Q: The target is the HipA N-terminal subdomain 1 domain-containing protein from Methyloceanibacter stevinii: MTHEYELHHRETGPLGENDEYWTLVVPDHGVPYVRHQRSWGNPYRGEVKQDPPRDTPVVDFLEGQSFGPVYDALLKRLRELDLGPGA

The starting binder is a nanobody, numbered sequentially: EVQLVESGGGLVQPGGSLRLSCAASGSISRFLNMAWYRQAPGKGRELVAGIDLLGSIKYADSVKGRFTISRDNAKNTLYLQMNSLRPEDTAVYYCAFSRRLGMREGSFDYWGQGTLVTVSS

Predicted complex (target, then binder):
Amino acid sequence: MTHEYELHHRETGPLGENDEYWTLVVPDHGVPYVRHQRSWGNPYRGEVKQDPPRDTPVVDFLEGQSFGPVYDALLKRLRELDLGPGA
Amino acid sequence: EVQLVESGGGLVQPGGSLRLSCAASGSISRFLNMAWYRQAPGKGRELVAGIDLLGSIKYADSVKGRFTISRDNAKNTLYLQMNSLRPEDTAVYYCAFSRRLGMREGSFDYWGQGTLVTVSS
Repeated sequence: MTHEYELHHRETGPLGENDEYWTLVVPDHGVPYVRHQRSWGNPYRGEVKQDPPRDTPVVDFLEGQSFGPVYDALLKRLRELDLGPGA
Repeated sequence: EVQLVESGGGLVQPGGSLRLSCAASGSISRFLNMAWYRQAPGKGRELVAGIDLLGSIKYADSVKGRFTISRDNAKNTLYLQMNSLRPEDTAVYYCAFSRRLGMREGSFDYWGQGTLVTVSS
């Protein structure tokens, strides 16, 4: 069983054509990681393309990040999961 | 592969202090959770103190106010400052590190071999 938690969603580009998701993925028997998924499209033509997801172990993500909305969301979610009710 | 090596154990009189250290060596450089466990003769292994990557700390009730856990993430080293030691603190102390979430014993993947702390006159 793998649990997934949305961390952040960002739309960019003048037409909103770039779409990015960051997800915390927590496998039952593995290390947690941040999945970064990008899509790109032309909204006037209904085109959507996706990059392959990029997975970064949480410990490595925190080494490379110290601020920003993904970082803040990750910290909040980790505190909820690691120290959750009764931790 | 990761190896944990405890140090700082020994014989001390009641009321004395010891500082335990646990250093990780090997290819893995980052851990989420670090903890000290102890096992007295004839007893099960119990959590003494745990600290996560974010600095959140949990202590067993029996050591609160006497023991202080800390970690140095740059050195992958865990510390336990033990003050006001009592004979009942006598045990083998183990460090444990994890890259997984949770502070339960089963969440720790890496264990040291232990360091003996003896508190007696």

A: All structures and binding changes here are computer predictions, not lab measurements.

Q: Step 1 is N33M in the binder's CDR1, where Asn33 grazes the target's Asp82. What happens?

A: Computed binding goes down, and no reliable pose emerges. A longer, nonpolar side chain may fit poorly beside this acidic loop residue.

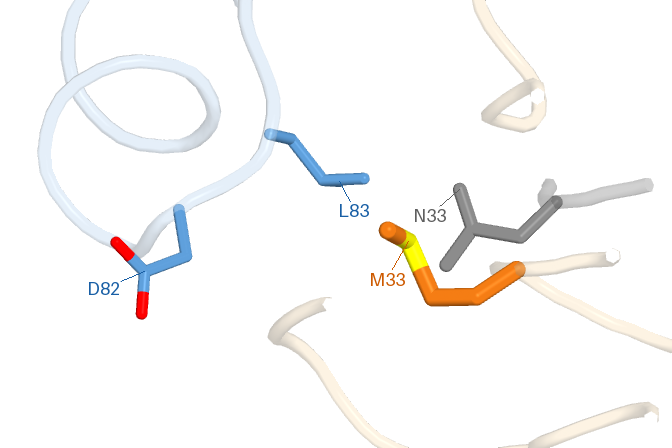
N33M near the target's Asp82 and Leu83, with the old side chain gray, the new one orange and target residues blue. Dashes in these pictures mark polar contacts in a single prediction; some don't hold up in repeat predictions, and the text doesn't count them.

Q: Step 2 is L54R in CDR2. Leu54 rests against the target's helical Leu75 and Leu78.

A: The modelled interaction gets weaker, leaving the pose uncertain. A charge probably suits those leucines poorly.

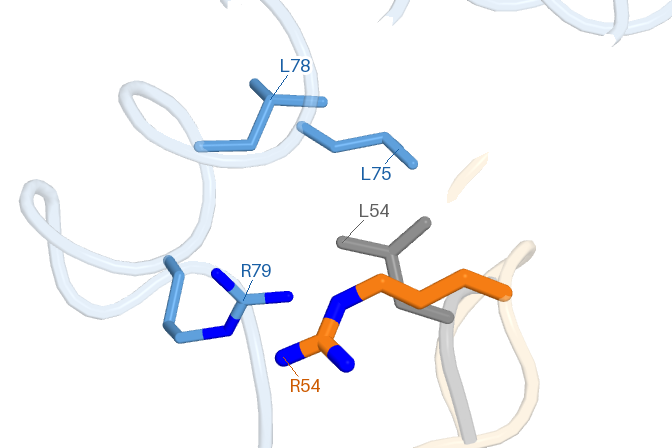
L54R with the target's Leu75, Leu78 and Arg79.

Q: Step 3 pairs L53I in CDR2 with L101K in CDR3. Leu53 touches the target's Leu62, and Leu101 its Val26 and Pro32.

A: The pair is predicted to weaken binding, with no dependable pose. Lysine on a nonpolar patch is a plausible cause, but the mutations aren't separated.

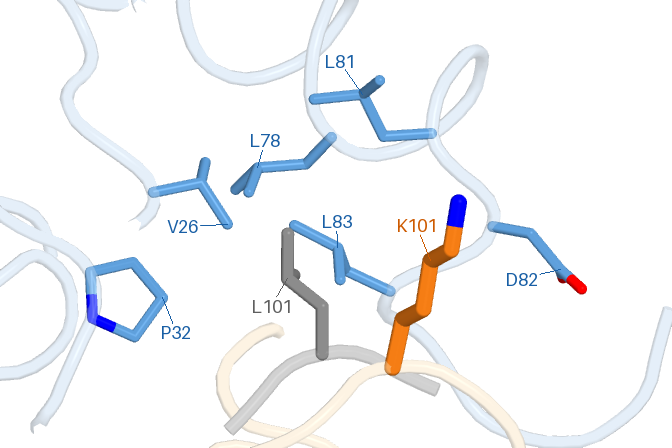
L101K with target residues including Val26, Pro32 and Leu83.

Q: Step 4 combines R100G and L101V in CDR3. Arg100 lies against the target's Gly30, and Leu101 against its Val26 and Pro32.

A: Computed binding goes up, making this the best design so far. The pose shifts: Gly100 skims the target's Gly30, Val31 and Pro32, while Val101 contacts its Pro32 and Leu83 and forms a backbone-to-backbone hydrogen bond with Gly30. The binder's Asp52 and Ser56 reach the target's Pro85, and Ser56 hydrogen-bonds to Asp82. The binder's Leu54 lets go of Leu75, and its Arg99 of Val31. Smaller side chains may let CDR3 settle closer, though neither mutation can be credited alone.

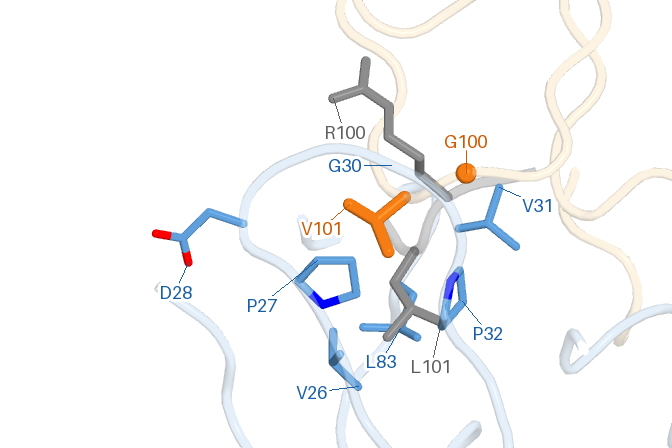
R100G and L101V with target residues including Gly30, Pro32 and Leu83.

Q: From that design, step 5 makes R30Y in CDR1 and L53I. Arg30 contacts the target's Val59 and Glu63, and Leu53 now meets Val59.

A: Binding is predicted to weaken sharply. Both mutations reshape the surface facing one target helix, but without a credible pose the cause is unclear.

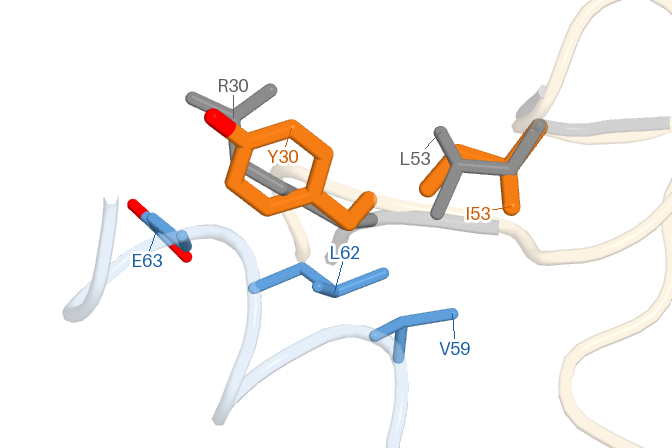
R30Y and L53I overlaid on the earlier pose, with the target's Val59, Leu62 and Glu63.

Q: Step 6 is G100Y. Gly100 only brushes the target's Gly30, Val31 and Pro32.

A: This is far inferior by the score, and the binder has no clear placement. The ring may crowd the target loop, or CDR3 may need glycine's flexibility.

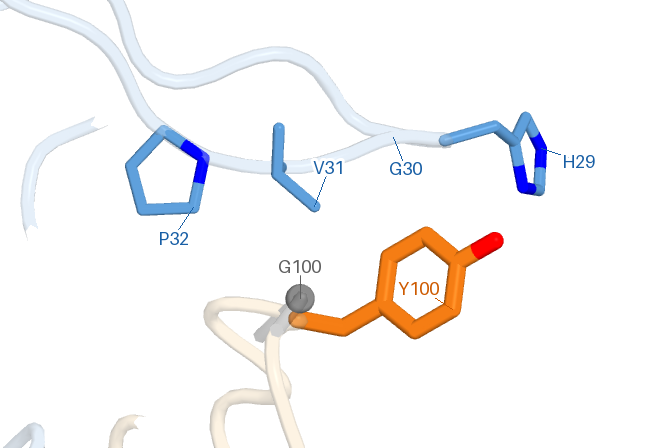
G100Y with the target's His29, Gly30, Val31 and Pro32.

Q: In step 7, R99D changes a CDR3 arginine that forms a salt bridge with the target's Asp60.

A: Computed binding drops steeply, and the pose becomes unreliable. Reversing the charge likely turns attraction into repulsion.

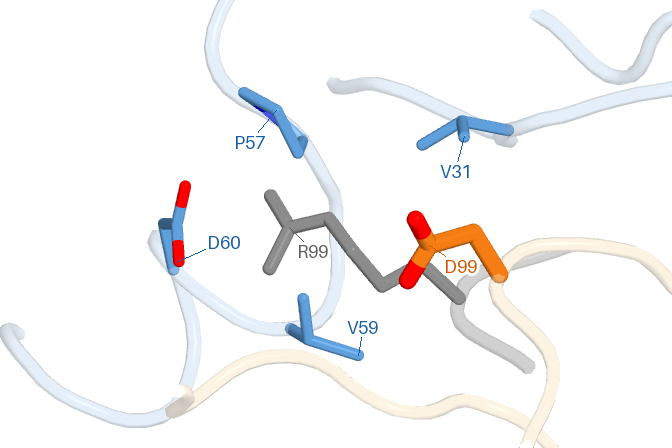
R99D overlaid on the earlier pose, with target residues including Val59 and Asp60.

Q: Step 8 brings N33F, S56T and I57S. Asn33 grazes the target's Leu83 and Gly84. In CDR2, Ser56 hydrogen-bonds to its Asp82 and contacts Pro85, which Ile57 brushes.

A: Together they are predicted to destabilize the complex greatly, with no settled pose. Bulk at position 33 is a suspect, as with methionine, but any of the three could contribute.

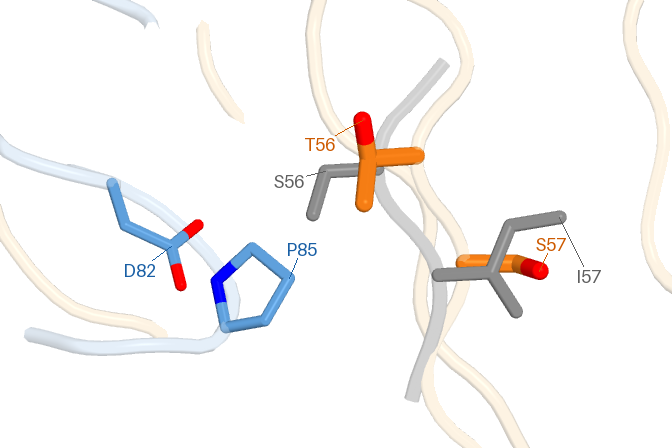
S56T and I57S overlaid on the earlier pose, with the target's Asp82 and Pro85.

Q: Step 9 joins R30Y with L54V. Arg30 touches the target's Val59 and Glu63, and Leu54 its Leu78.

A: Computed binding is about unchanged, so the step 4 design stays. Tyr30 lies against the target's Leu62 and Glu63, and Val54 against its Leu78 and Arg79, but the binder's Ser56 loses its hydrogen bond to Asp82. Gains and losses may cancel.

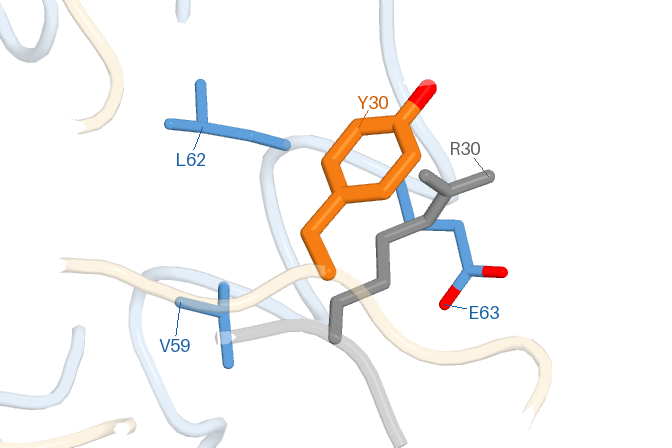
R30Y with the target's Val59, Leu62 and Glu63.

Q: Step 10 is L54D, at that same contact with the target's Leu78.

A: The modelled interaction gets much weaker, and no trustworthy pose remains. Given the arginine result too, this patch seems to disfavor either charge.

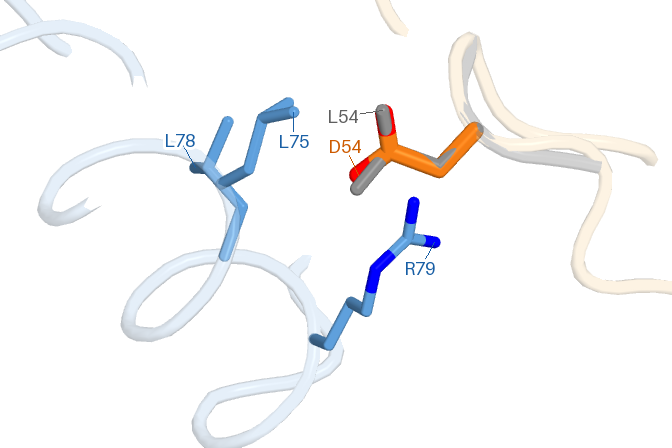
L54D overlaid on the earlier pose, with the target's Leu75, Leu78 and Arg79.

Q: Step 11 is R99Y, replacing the salt-bridge partner of the target's Asp60.

A: Predicted binding falls a long way, with the placement in doubt. Since a neutral residue also fares badly, the positive charge itself probably matters.

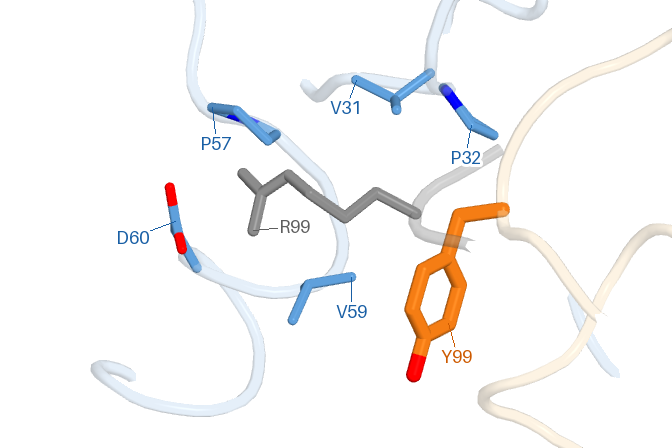
R99Y with target residues including Val31, Val59 and Asp60.

Q: Step 12 is S56K. Ser56 hydrogen-bonds to the target's Asp82 and touches its Pro85.

A: This is predicted to strengthen binding and becomes the best design so far. Lys56 hydrogen-bonds to the backbone of the target's Arg79 and lies along Asp82 and Pro85. The binder's Asn33 gains a hydrogen bond to the Leu83 backbone, its Leu54 reaches Arg79, and its Val101 reaches His29. Lysine's length and positive charge likely suit this helix end and the acidic residue beyond it.

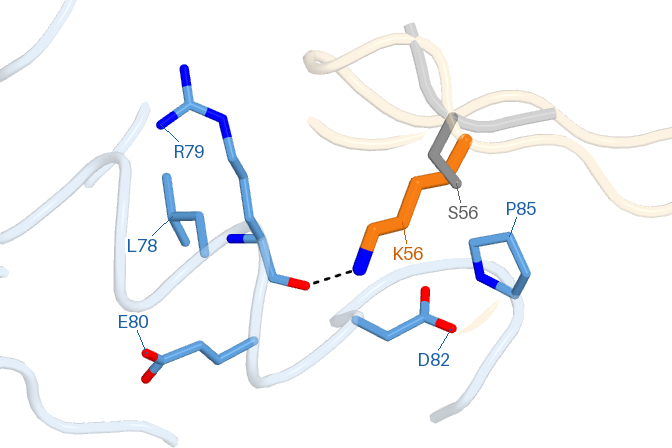
S56K with target residues including Arg79, Asp82 and Pro85.

Q: Building on that, step 13 makes V101F and M103V in CDR3. Val101 contacts the target's His29, Pro32 and Leu83 and bonds to the Gly30 backbone. Met103 covers its Gly84 and Pro85.

A: Computed binding goes far down, without a convincing pose. Phenylalanine may be too large, valine too short, or both.

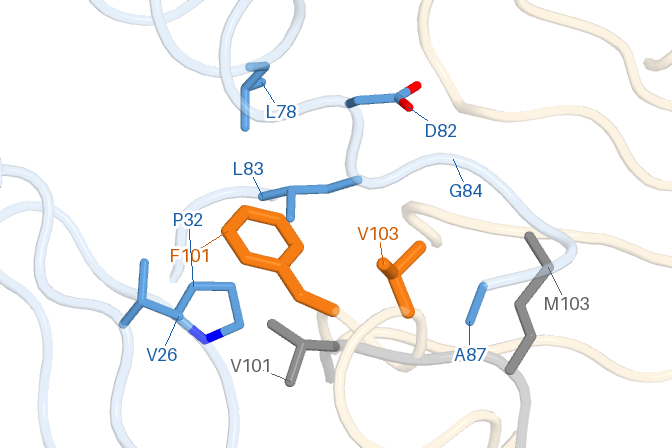
V101F and M103V with target residues including Pro32, Leu83 and Gly84.

Q: Step 14 tries R30T and N33Y. Arg30 leans on the target's Glu63, and Asn33 hydrogen-bonds to its Leu83 backbone.

A: The variant is much inferior by the score, its pose unresolved. Tyrosine may disrupt that bond, in keeping with other large residues at 33, though threonine could share the blame.

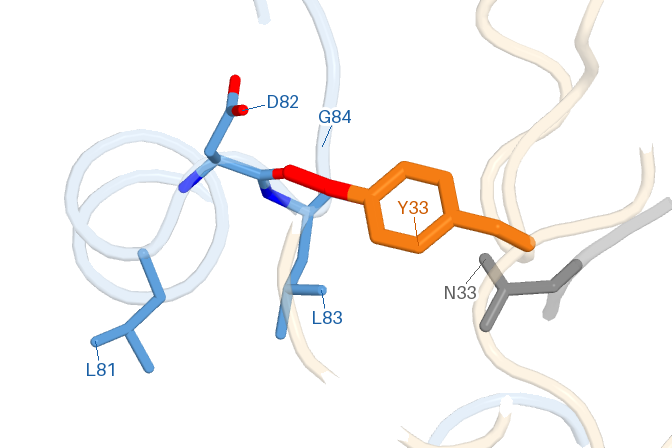
N33Y with the target's Leu81, Asp82, Leu83 and Gly84.

Q: Step 15 is D52I with L54T in CDR2. Asp52 touches the target's Pro85 and sits near the like-charged Asp82. Leu54 contacts its Leu78 and Arg79.

A: The modelled interaction weakens greatly, and no firm pose appears. Any relief of repulsion may be outweighed by polar threonine beside Leu78, or Asp52 may help shape its own loop.

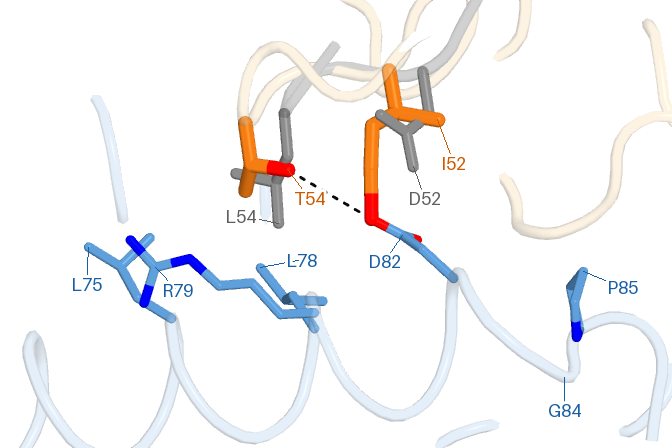
D52I and L54T with target residues including Leu78, Asp82 and Pro85.

Q: Step 16 combines L32I in CDR1 with M103T. Leu32 rests on the target's Pro32, and Met103 on its Gly84 and Pro85.

A: A large loss of binding is predicted, with an uncertain pose. Methionine's reach may matter, but neither replacement for it appears alone.

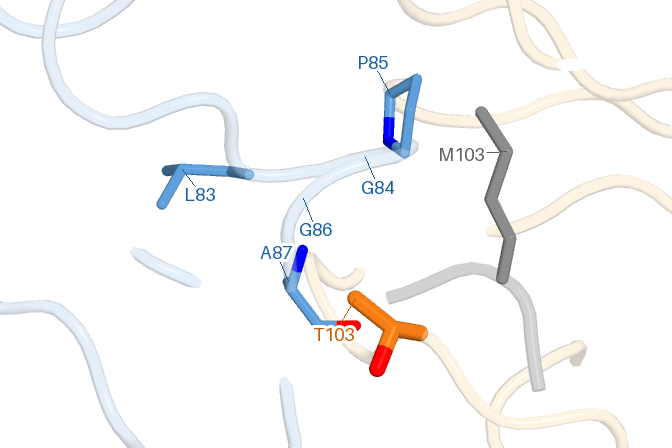
M103T overlaid on the earlier pose, with target residues including Gly84 and Pro85.

Q: Step 17 makes R30Y, L53I and L54V. Arg30 touches the target's Glu63, Leu53 skims its Val59 and Leu62, and Leu54 contacts its Leu78 and Arg79.

A: The trio is predicted to stabilize the complex and is now the best design so far. Tyr30 lies against the target's Leu62 and Glu63, Ile53 presses on Leu62, and Val54 keeps Leu78 and Arg79. Closer nonpolar contact around Leu62 may help. Yet R30Y with L53I was far inferior by the score, and with L54V about level, so the gain may need all three, Lys56, or both.

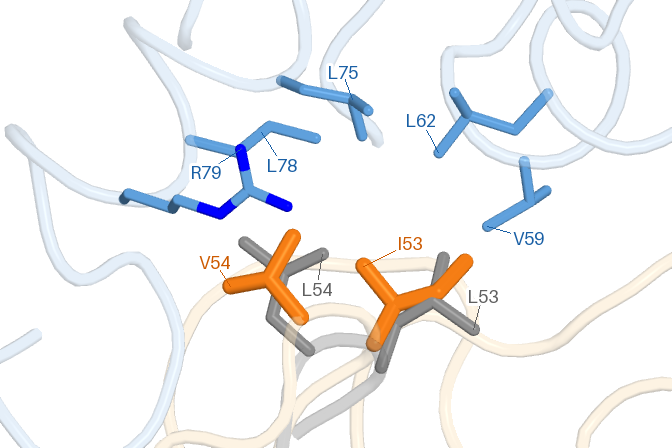
L53I and L54V with target residues including Leu62, Leu78 and Arg79.

Q: From there, step 18 makes S29L in CDR1, K56I and G100R. Ser29 hydrogen-bonds to the target's Asp60 and Val59 backbone. Lys56 bonds to its Arg79 backbone and contacts Arg79, Asp82 and Pro85. Gly100 brushes its Gly30, Val31 and Pro32.

A: Computed binding plunges, leaving no reliable pose. Leucine and isoleucine cannot make those side-chain hydrogen bonds, and arginine restores bulk at 100; each could contribute.

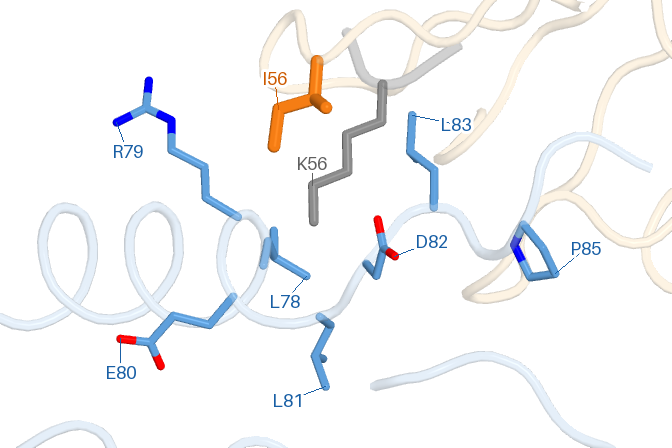
K56I with target residues including Arg79, Asp82 and Pro85.

Q: Which design is best overall?

A: The step 17 design, carrying R30Y, L53I, L54V, S56K, R100G and L101V. Its predicted binding is far stronger than the starting design's, though confidence in the interface is only moderate.

Its sequence is: EVQLVESGGGLVQPGGSLRLSCAASGSISYFLNMAWYRQAPGKGRELVAGIDIVGKIKYADSVKGRFTISRDNAKNTLYLQMNSLRPEDTAVYYCAFSRGVGMREGSFDYWGQGTLVTVSS

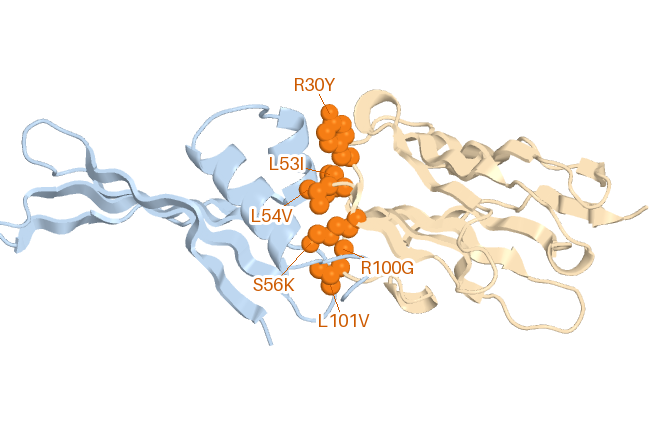
The final complex, with the target pale blue, the binder pale orange and side chains that differ from the start as orange spheres.

Q: What does this target want from a binder?

A: The predictions favor positive side chains near its acidic residues: the binder's Arg99 at Asp60, and Lys56 beside Asp82, reaching the Arg79 backbone. They favor nonpolar contact with its helices, through Tyr30 and Ile53 on Leu62 and Val54 on Leu78, a set that helps in combination.

At the target's loops, they favor a compact Gly100 and Val101 near Gly30 and Pro32, with the binder's Leu32 also on Pro32 and Met103 over Gly84 and Pro85. Small polar residues supply hydrogen bonds, Ser29 to Val59 and Asp60 and Asn33 to Leu83, while the binder's Gly102 bonds to Leu83 backbone to backbone.

They disfavor charge at binder position 54, loss of the positive charge at 99, and bulk at 33 or 100. Large or charged residues at 101 and shorter ones at 103 also look unfavorable, although that evidence comes only from combined mutations.